Mutating a minibinder against UPF0102 protein A2017_06970

The target was the bacterial UPF0102 protein A2017_06970: MRLPSRANKPLGFAGEQAAADFLQQQGYRVVATNFYARHGEIDIIAEDQNTRIFVEVKTRSREYFASSCVITYKKQQSIIKAALEYNYKTKWPRNKNTRFDVALVNPIGVSFAIRYIPNAFSVTTEAII

The starting design was an 89-residue minibinder: MIEAIVVPAGFKLSKEELDRVIEEIKEELKELSGEGVRKIQILLNHLTREQARRLVRDLGRFIKENGLSDREVYFFYPGGRAVLSVAEQ

All the structures and outcomes described here were predicted by a model, and none was measured in an experiment.

We began with E24D, in the binder's first helix, and the modelled interface improved greatly. Glu24 had only grazed the target's Ile108, Gly109 and Val110, whereas Asp24 settled against Ile108. Elsewhere, the binder's His46 gained packing against the target's Asp21. Aspartate carries the same charge on a side chain one carbon shorter, which may have fitted more neatly beside this largely nonpolar stretch. This design became the reference, the running best on which further mutations were made.

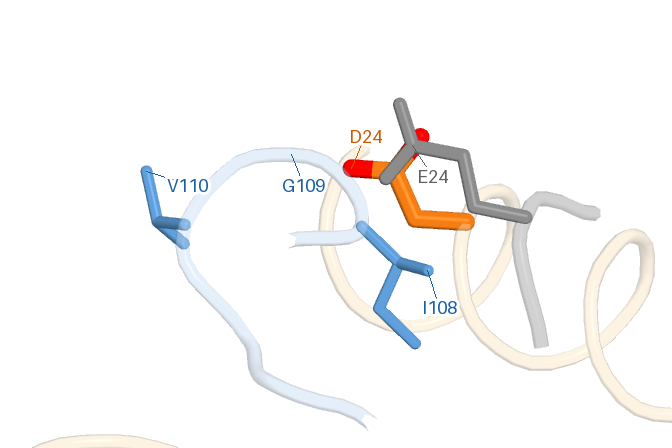
E24D is shown with the old side chain in gray, the new one in orange, and the target's Ile108, Gly109 and Val110 in blue. Only one of the repeated predictions is pictured each time, with dashes for its possible hydrogen bonds; a bond that most other predictions lack is treated as absent in the text.

Next came I42V, in the binder's second strand, which was computed to be unfavorable. Neither isoleucine nor valine kept up any contact with the target, so the contacts offered no explanation. Ile42 stayed.

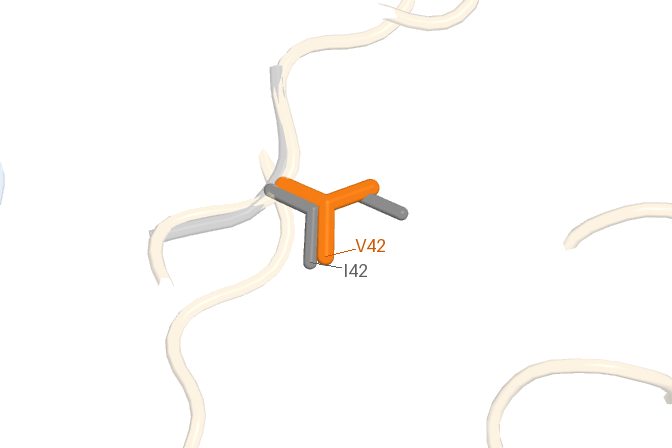
I42V is shown with no target residue near enough to be drawn.

Two loop mutations, F11E and H46Y, were then made together, and the variant was predicted to bind far worse. The binder's Phe11 had rested on the target's Met1, but glutamate found no lasting partner. His46 had both packed against and hydrogen-bonded to the target's Asp21, which tyrosine merely brushed. The binder's own Met1 also lost the target's Ile117. This step alone could not divide the blame, and both mutations were dropped.

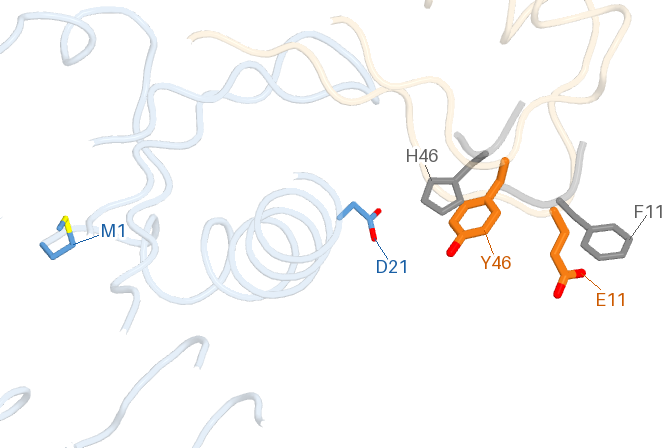
F11E and H46Y are shown with the target's Met1 and Asp21.

H46Y by itself was expected to reduce affinity sharply, so it needed no help from F11E to do harm. This time Tyr46 kept both the hydrogen bond and the packing with the target's Asp21. The losses lay at the binder's N-terminus, where Met1 came off the target's Ile117 and Ile2 stopped packing against the target's Tyr116. Perhaps accommodating tyrosine shifted how the binder sat. The reference kept His46.

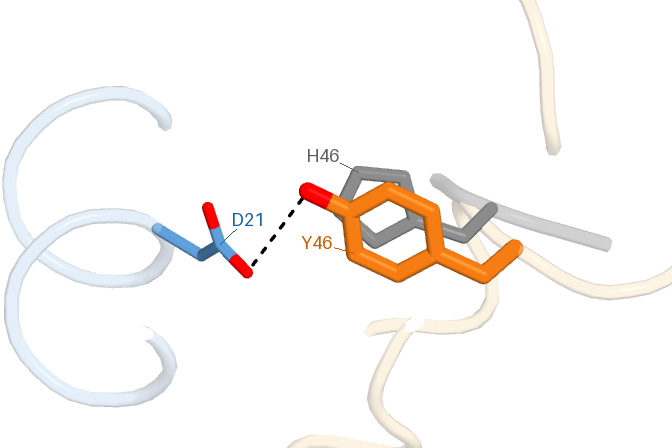
H46Y is shown beside the target's Asp21.

With E3H, in the binder's first strand, the modelled interface improved. Glu3 had lain against the target's Arg115 and formed a salt bridge with it, and His3 kept only the packing. A histidine ring can stack on arginine's flat guanidinium group, which might have helped, although the contacts did not establish a cause. E3H joined E24D in the reference.

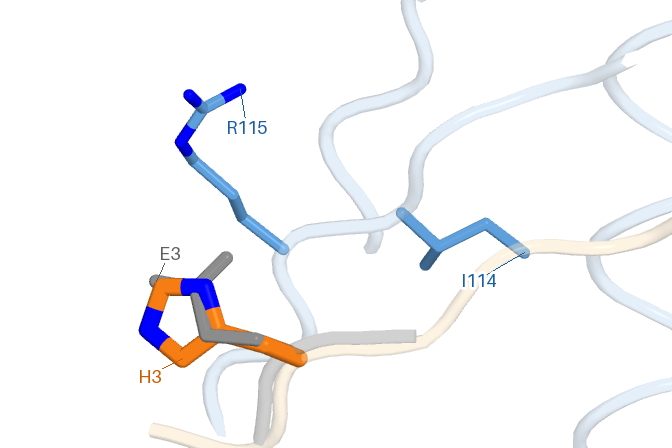
E3H is shown with the target's Ile114 and Arg115.

E31S, in the first helix, left predicted binding about the same. Glutamate and serine each made only glancing contact with the target's Arg62, suggesting that the charge at this position contributed little. The mutation was not carried forward.

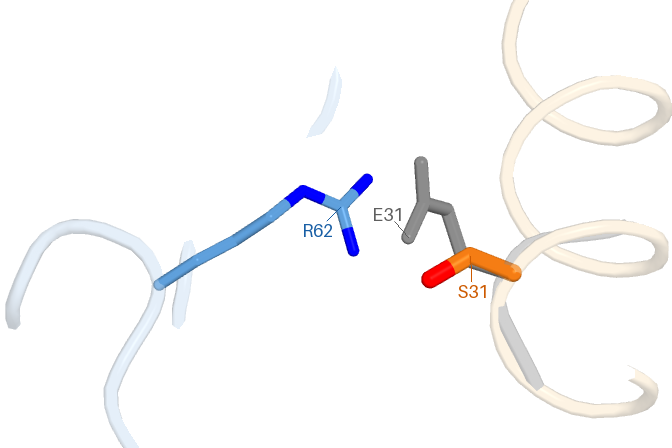
E31S is shown near the target's Arg62, with the old binder superimposed on the new one's position.

The following step, Q41E in the second strand, was computed to be strongly unfavorable. Glutamate, like glutamine, hydrogen-bonded to the target's Gln26, but contacts rearranged along the binder's first strand and the loop after it. Ile2 lost its packing with the target's Tyr116, and Ile5 with the target's Ile108. The binder's Pro8 traded the target's Val110 for Ala18 and Phe112, while its Val7 picked up the target's Ser111. Since the two side chains are nearly the same shape, the added charge or the loss of a hydrogen-bond donor may have caused the shift. Gln41 was retained.

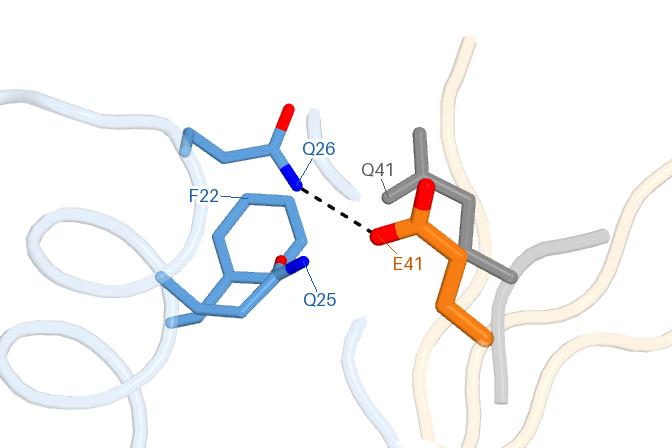
Q41E is shown with the target's Phe22, Gln25 and Gln26.

H46W made no appreciable difference to the modelled interface. In the reference, the binder's His46 hydrogen-bonded to the target's Asp21, and tryptophan leaned against that residue instead, possibly an even trade. Because this larger ring was tolerated, bulk alone seemed a poor explanation for the tyrosine result. Histidine remained in place.

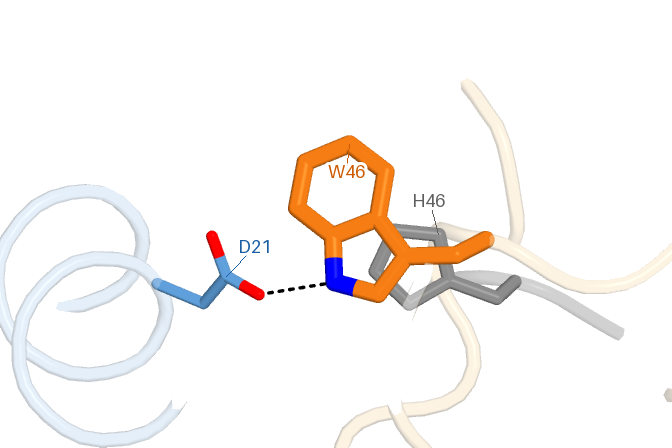
H46W is shown beside the target's Asp21.

After V21F, in the first helix, the modelled interface deteriorated badly. Val21 had just reached the target's Val110 and Ser111, and Phe21 pressed against Val110. Closer contact thus brought no benefit. The ring may have been too large for the space beside the helix, though the contacts did not show why it fared so poorly. Valine was kept.

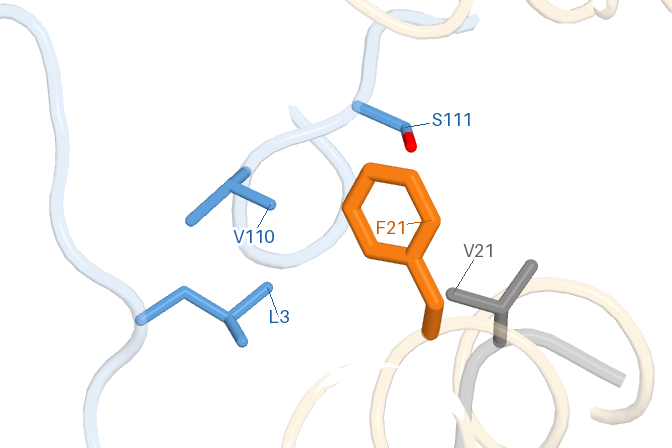
V21F is shown with the target's Leu3, Val110 and Ser111.

F76A, in the binder's third strand, was expected to reduce affinity. Both residues lay against the target's Gln25, but a methyl group offers much less surface than an aromatic ring and probably covered the glutamine less well. The reference held on to Phe76.

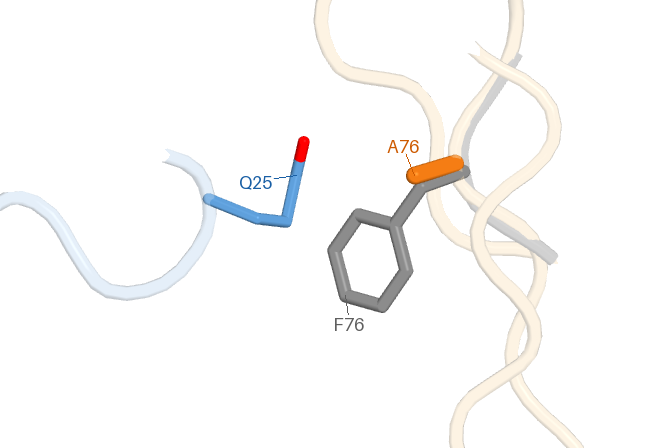
F76A is shown beside the target's Gln25.

Back in the first helix, E28L gave a design predicted to bind much worse. Glu28 had done two jobs, forming a salt bridge with the target's Arg62 while packing against its Ile108 and Ala113. Leucine could not form the bridge and only skimmed the nonpolar pair. The binder's Glu35 also lost a salt bridge to Arg62, and its Ile5 came away from Ile108. The charge pairing may therefore have held the helix where the packing could form. Glu28 stayed.

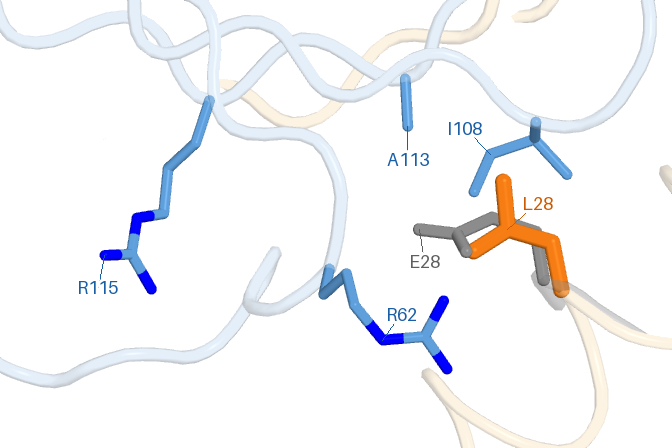
E28L is shown with the target's Arg62, Ile108, Ala113 and Arg115.

Q41L and L43Q, made together in the second strand, were computed to be highly unfavorable. Gln41 had hydrogen-bonded to the target's Gln26, and Leu43 had sat against the target's Phe22 and Gln25. The variant could not be placed reliably on the target, so its contacts were unknown. Swapping the polar and nonpolar side chains plausibly mismatched both sites, but neither mutation could be singled out, and neither was kept.

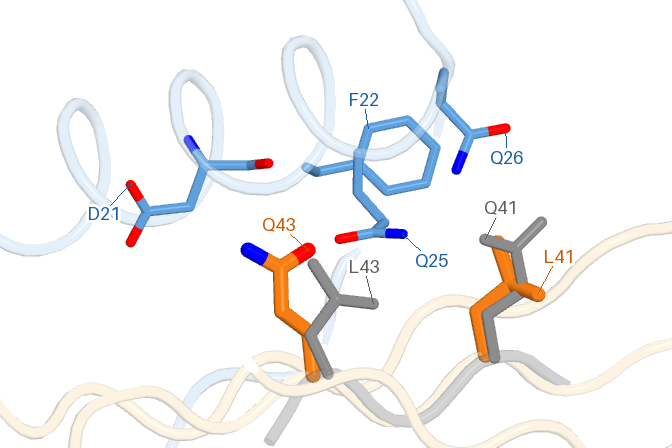
Q41L and L43Q are shown with the target's Asp21, Phe22, Gln25 and Gln26, with the variant superimposed on the earlier design's position.

Another pair, I5A and L32A, was expected to reduce affinity greatly. Ile5, in the binder's first strand, had touched the target's Ile108, while Leu32, in its first helix, had no persistent target contact. Again, no trustworthy arrangement of the complex emerged. Trimming two large hydrophobic side chains might have weakened the interface, the binder's own core, or both. The reference was unchanged.

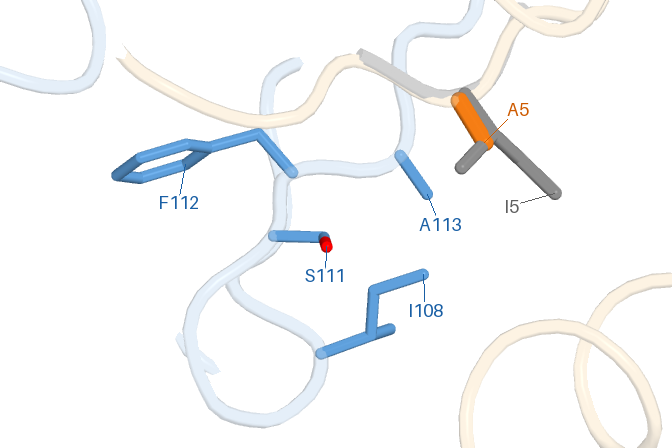
I5A is shown with the target's Ile108, Ser111, Phe112 and Ala113.

A4V, in the first strand, was computed to be roughly neutral. Valine preserved alanine's packing against the target's Phe22 and its backbone hydrogen bond with the target's Ile114, and added packing against Ile114. There appeared to be room for a slightly larger side chain but little reward for filling it, and Ala4 remained.

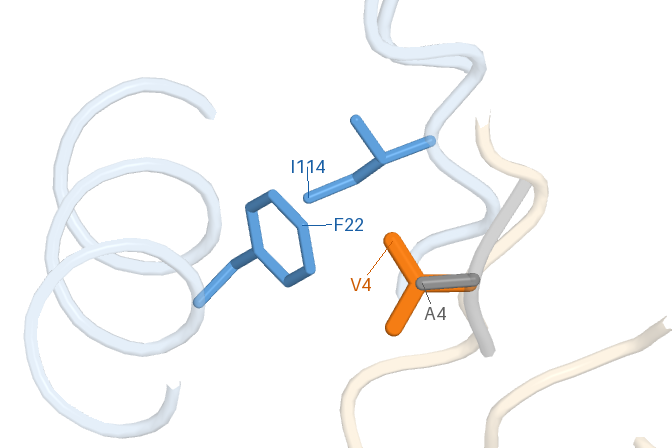
A4V is shown with the target's Phe22 and Ile114.

G10I and L43I came together, and the design was predicted to bind better. Gly10, in the loop after the first strand, had lacked a regular partner, whereas Ile10 reached the target's Val110. Ile43 lay against the target's Phe22 and Gln25 as leucine had, and the binder's Val6 gained contact with the target's Asp21. The new hydrophobic pairing at Val110 was a tempting explanation, but neither mutation was tested alone. Both entered the reference.

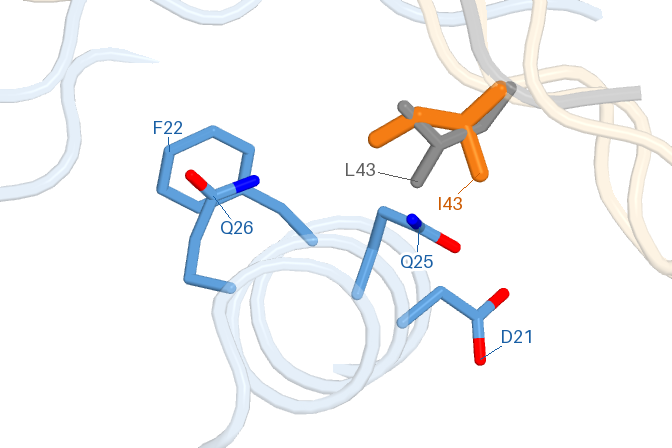
L43I is shown with the target's Asp21, Phe22, Gln25 and Gln26.

D24E restored the starting residue in the first helix, and the modelled interface deteriorated. Here glutamate packed against the target's Ile108 as aspartate did, so that contact alone could not explain the preference. The binder's Pro8 and Phe11 gained the target's Phe112 and Arg6, respectively, but its Val6 and Ile10 lost the target's Asp21 and Val110. The longer side chain may have altered how the nearby strand and loop were seated. Asp24 was retained.

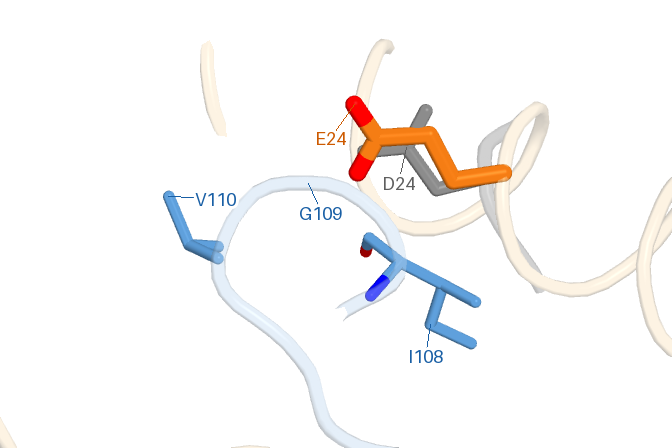
D24E is shown with the target's Ile108, Gly109 and Val110.

I2W combined with L13V was computed to be unfavorable. In the first strand, Trp2 kept isoleucine's packing against the target's Phe22 and Tyr116, along with the backbone hydrogen bond to Tyr116. Binder position 13, in a loop, engaged the target steadily with neither side chain, yet nearby Ile10 lost the target's Val110. Either mutation could have been responsible, and both were set aside.

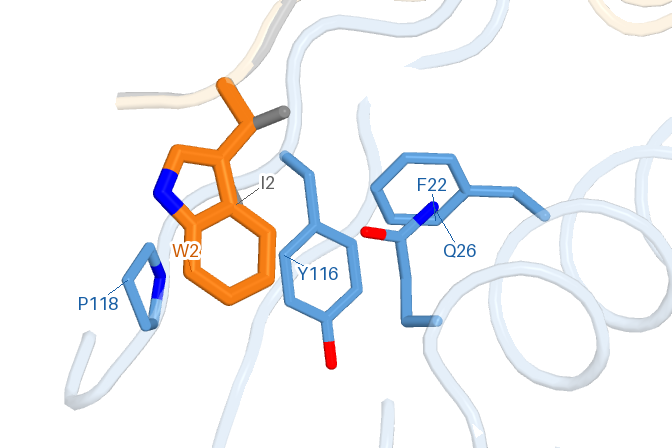
I2W is shown with the target's Phe22, Gln26, Tyr116 and Pro118.

The best design overall therefore carried E3H, G10I, E24D and L43I. It was predicted to bind far better than the starting design, and its interface was modelled with confidence.

Its sequence was: MIHAIVVPAIFKLSKEELDRVIEDIKEELKELSGEGVRKIQIILNHLTREQARRLVRDLGRFIKENGLSDREVYFFYPGGRAVLSVAEQ

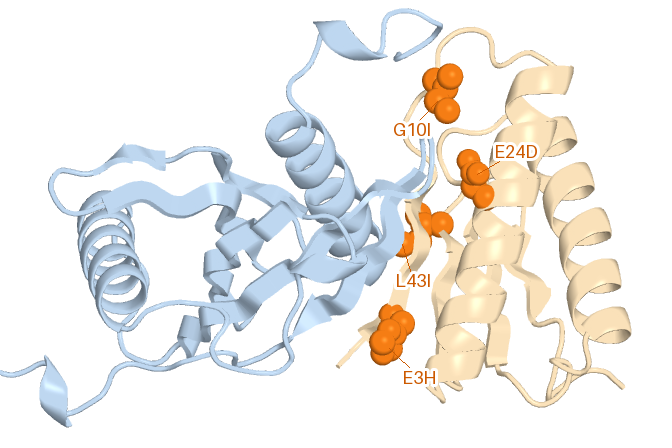
The whole final complex is shown with the target in pale blue, the binder in pale orange, and the side chains that differ from the start as orange spheres.

So what did this target want from a binder? The predictions favored a first strand paired with the target's own, with backbone hydrogen bonds from the binder's Ile2, Ala4 and Val6 to the target's Tyr116, Ile114 and Phe112. Those nonpolar binder side chains also covered the target's Phe22 and Ala18, with alanine or valine serving about equally at position 4. Histidine was preferred to glutamate at position 3, beside the target's Arg115. In the following loop, the favored design set Pro8 and Ile10 against the target's Val110, and Phe11 against the target's Met1.

On the binder's first helix, the predictions favored the short Asp24 beside the target's Ile108, and Glu28 bridging to the target's Arg62. Facing the target's helix, they favored neutral Gln41 for its Gln26, an aliphatic residue at position 43 for its Phe22 and Gln25, and the broad ring of Phe76 over Gln25, to which the binder's Asn45 also hydrogen-bonded. Histidine or tryptophan suited position 46, next to the target's Asp21.

The binder changes the predictions most clearly discouraged were tyrosine at 46, glutamate at 41, phenylalanine at 21 and leucine at 28, along with swapping the polarity of positions 41 and 43 or cutting both Ile5 and Leu32 to alanine. They also argued for care with residues such as Ile42, which mattered without steadily touching the target, and against assuming that an added contact meant a better design.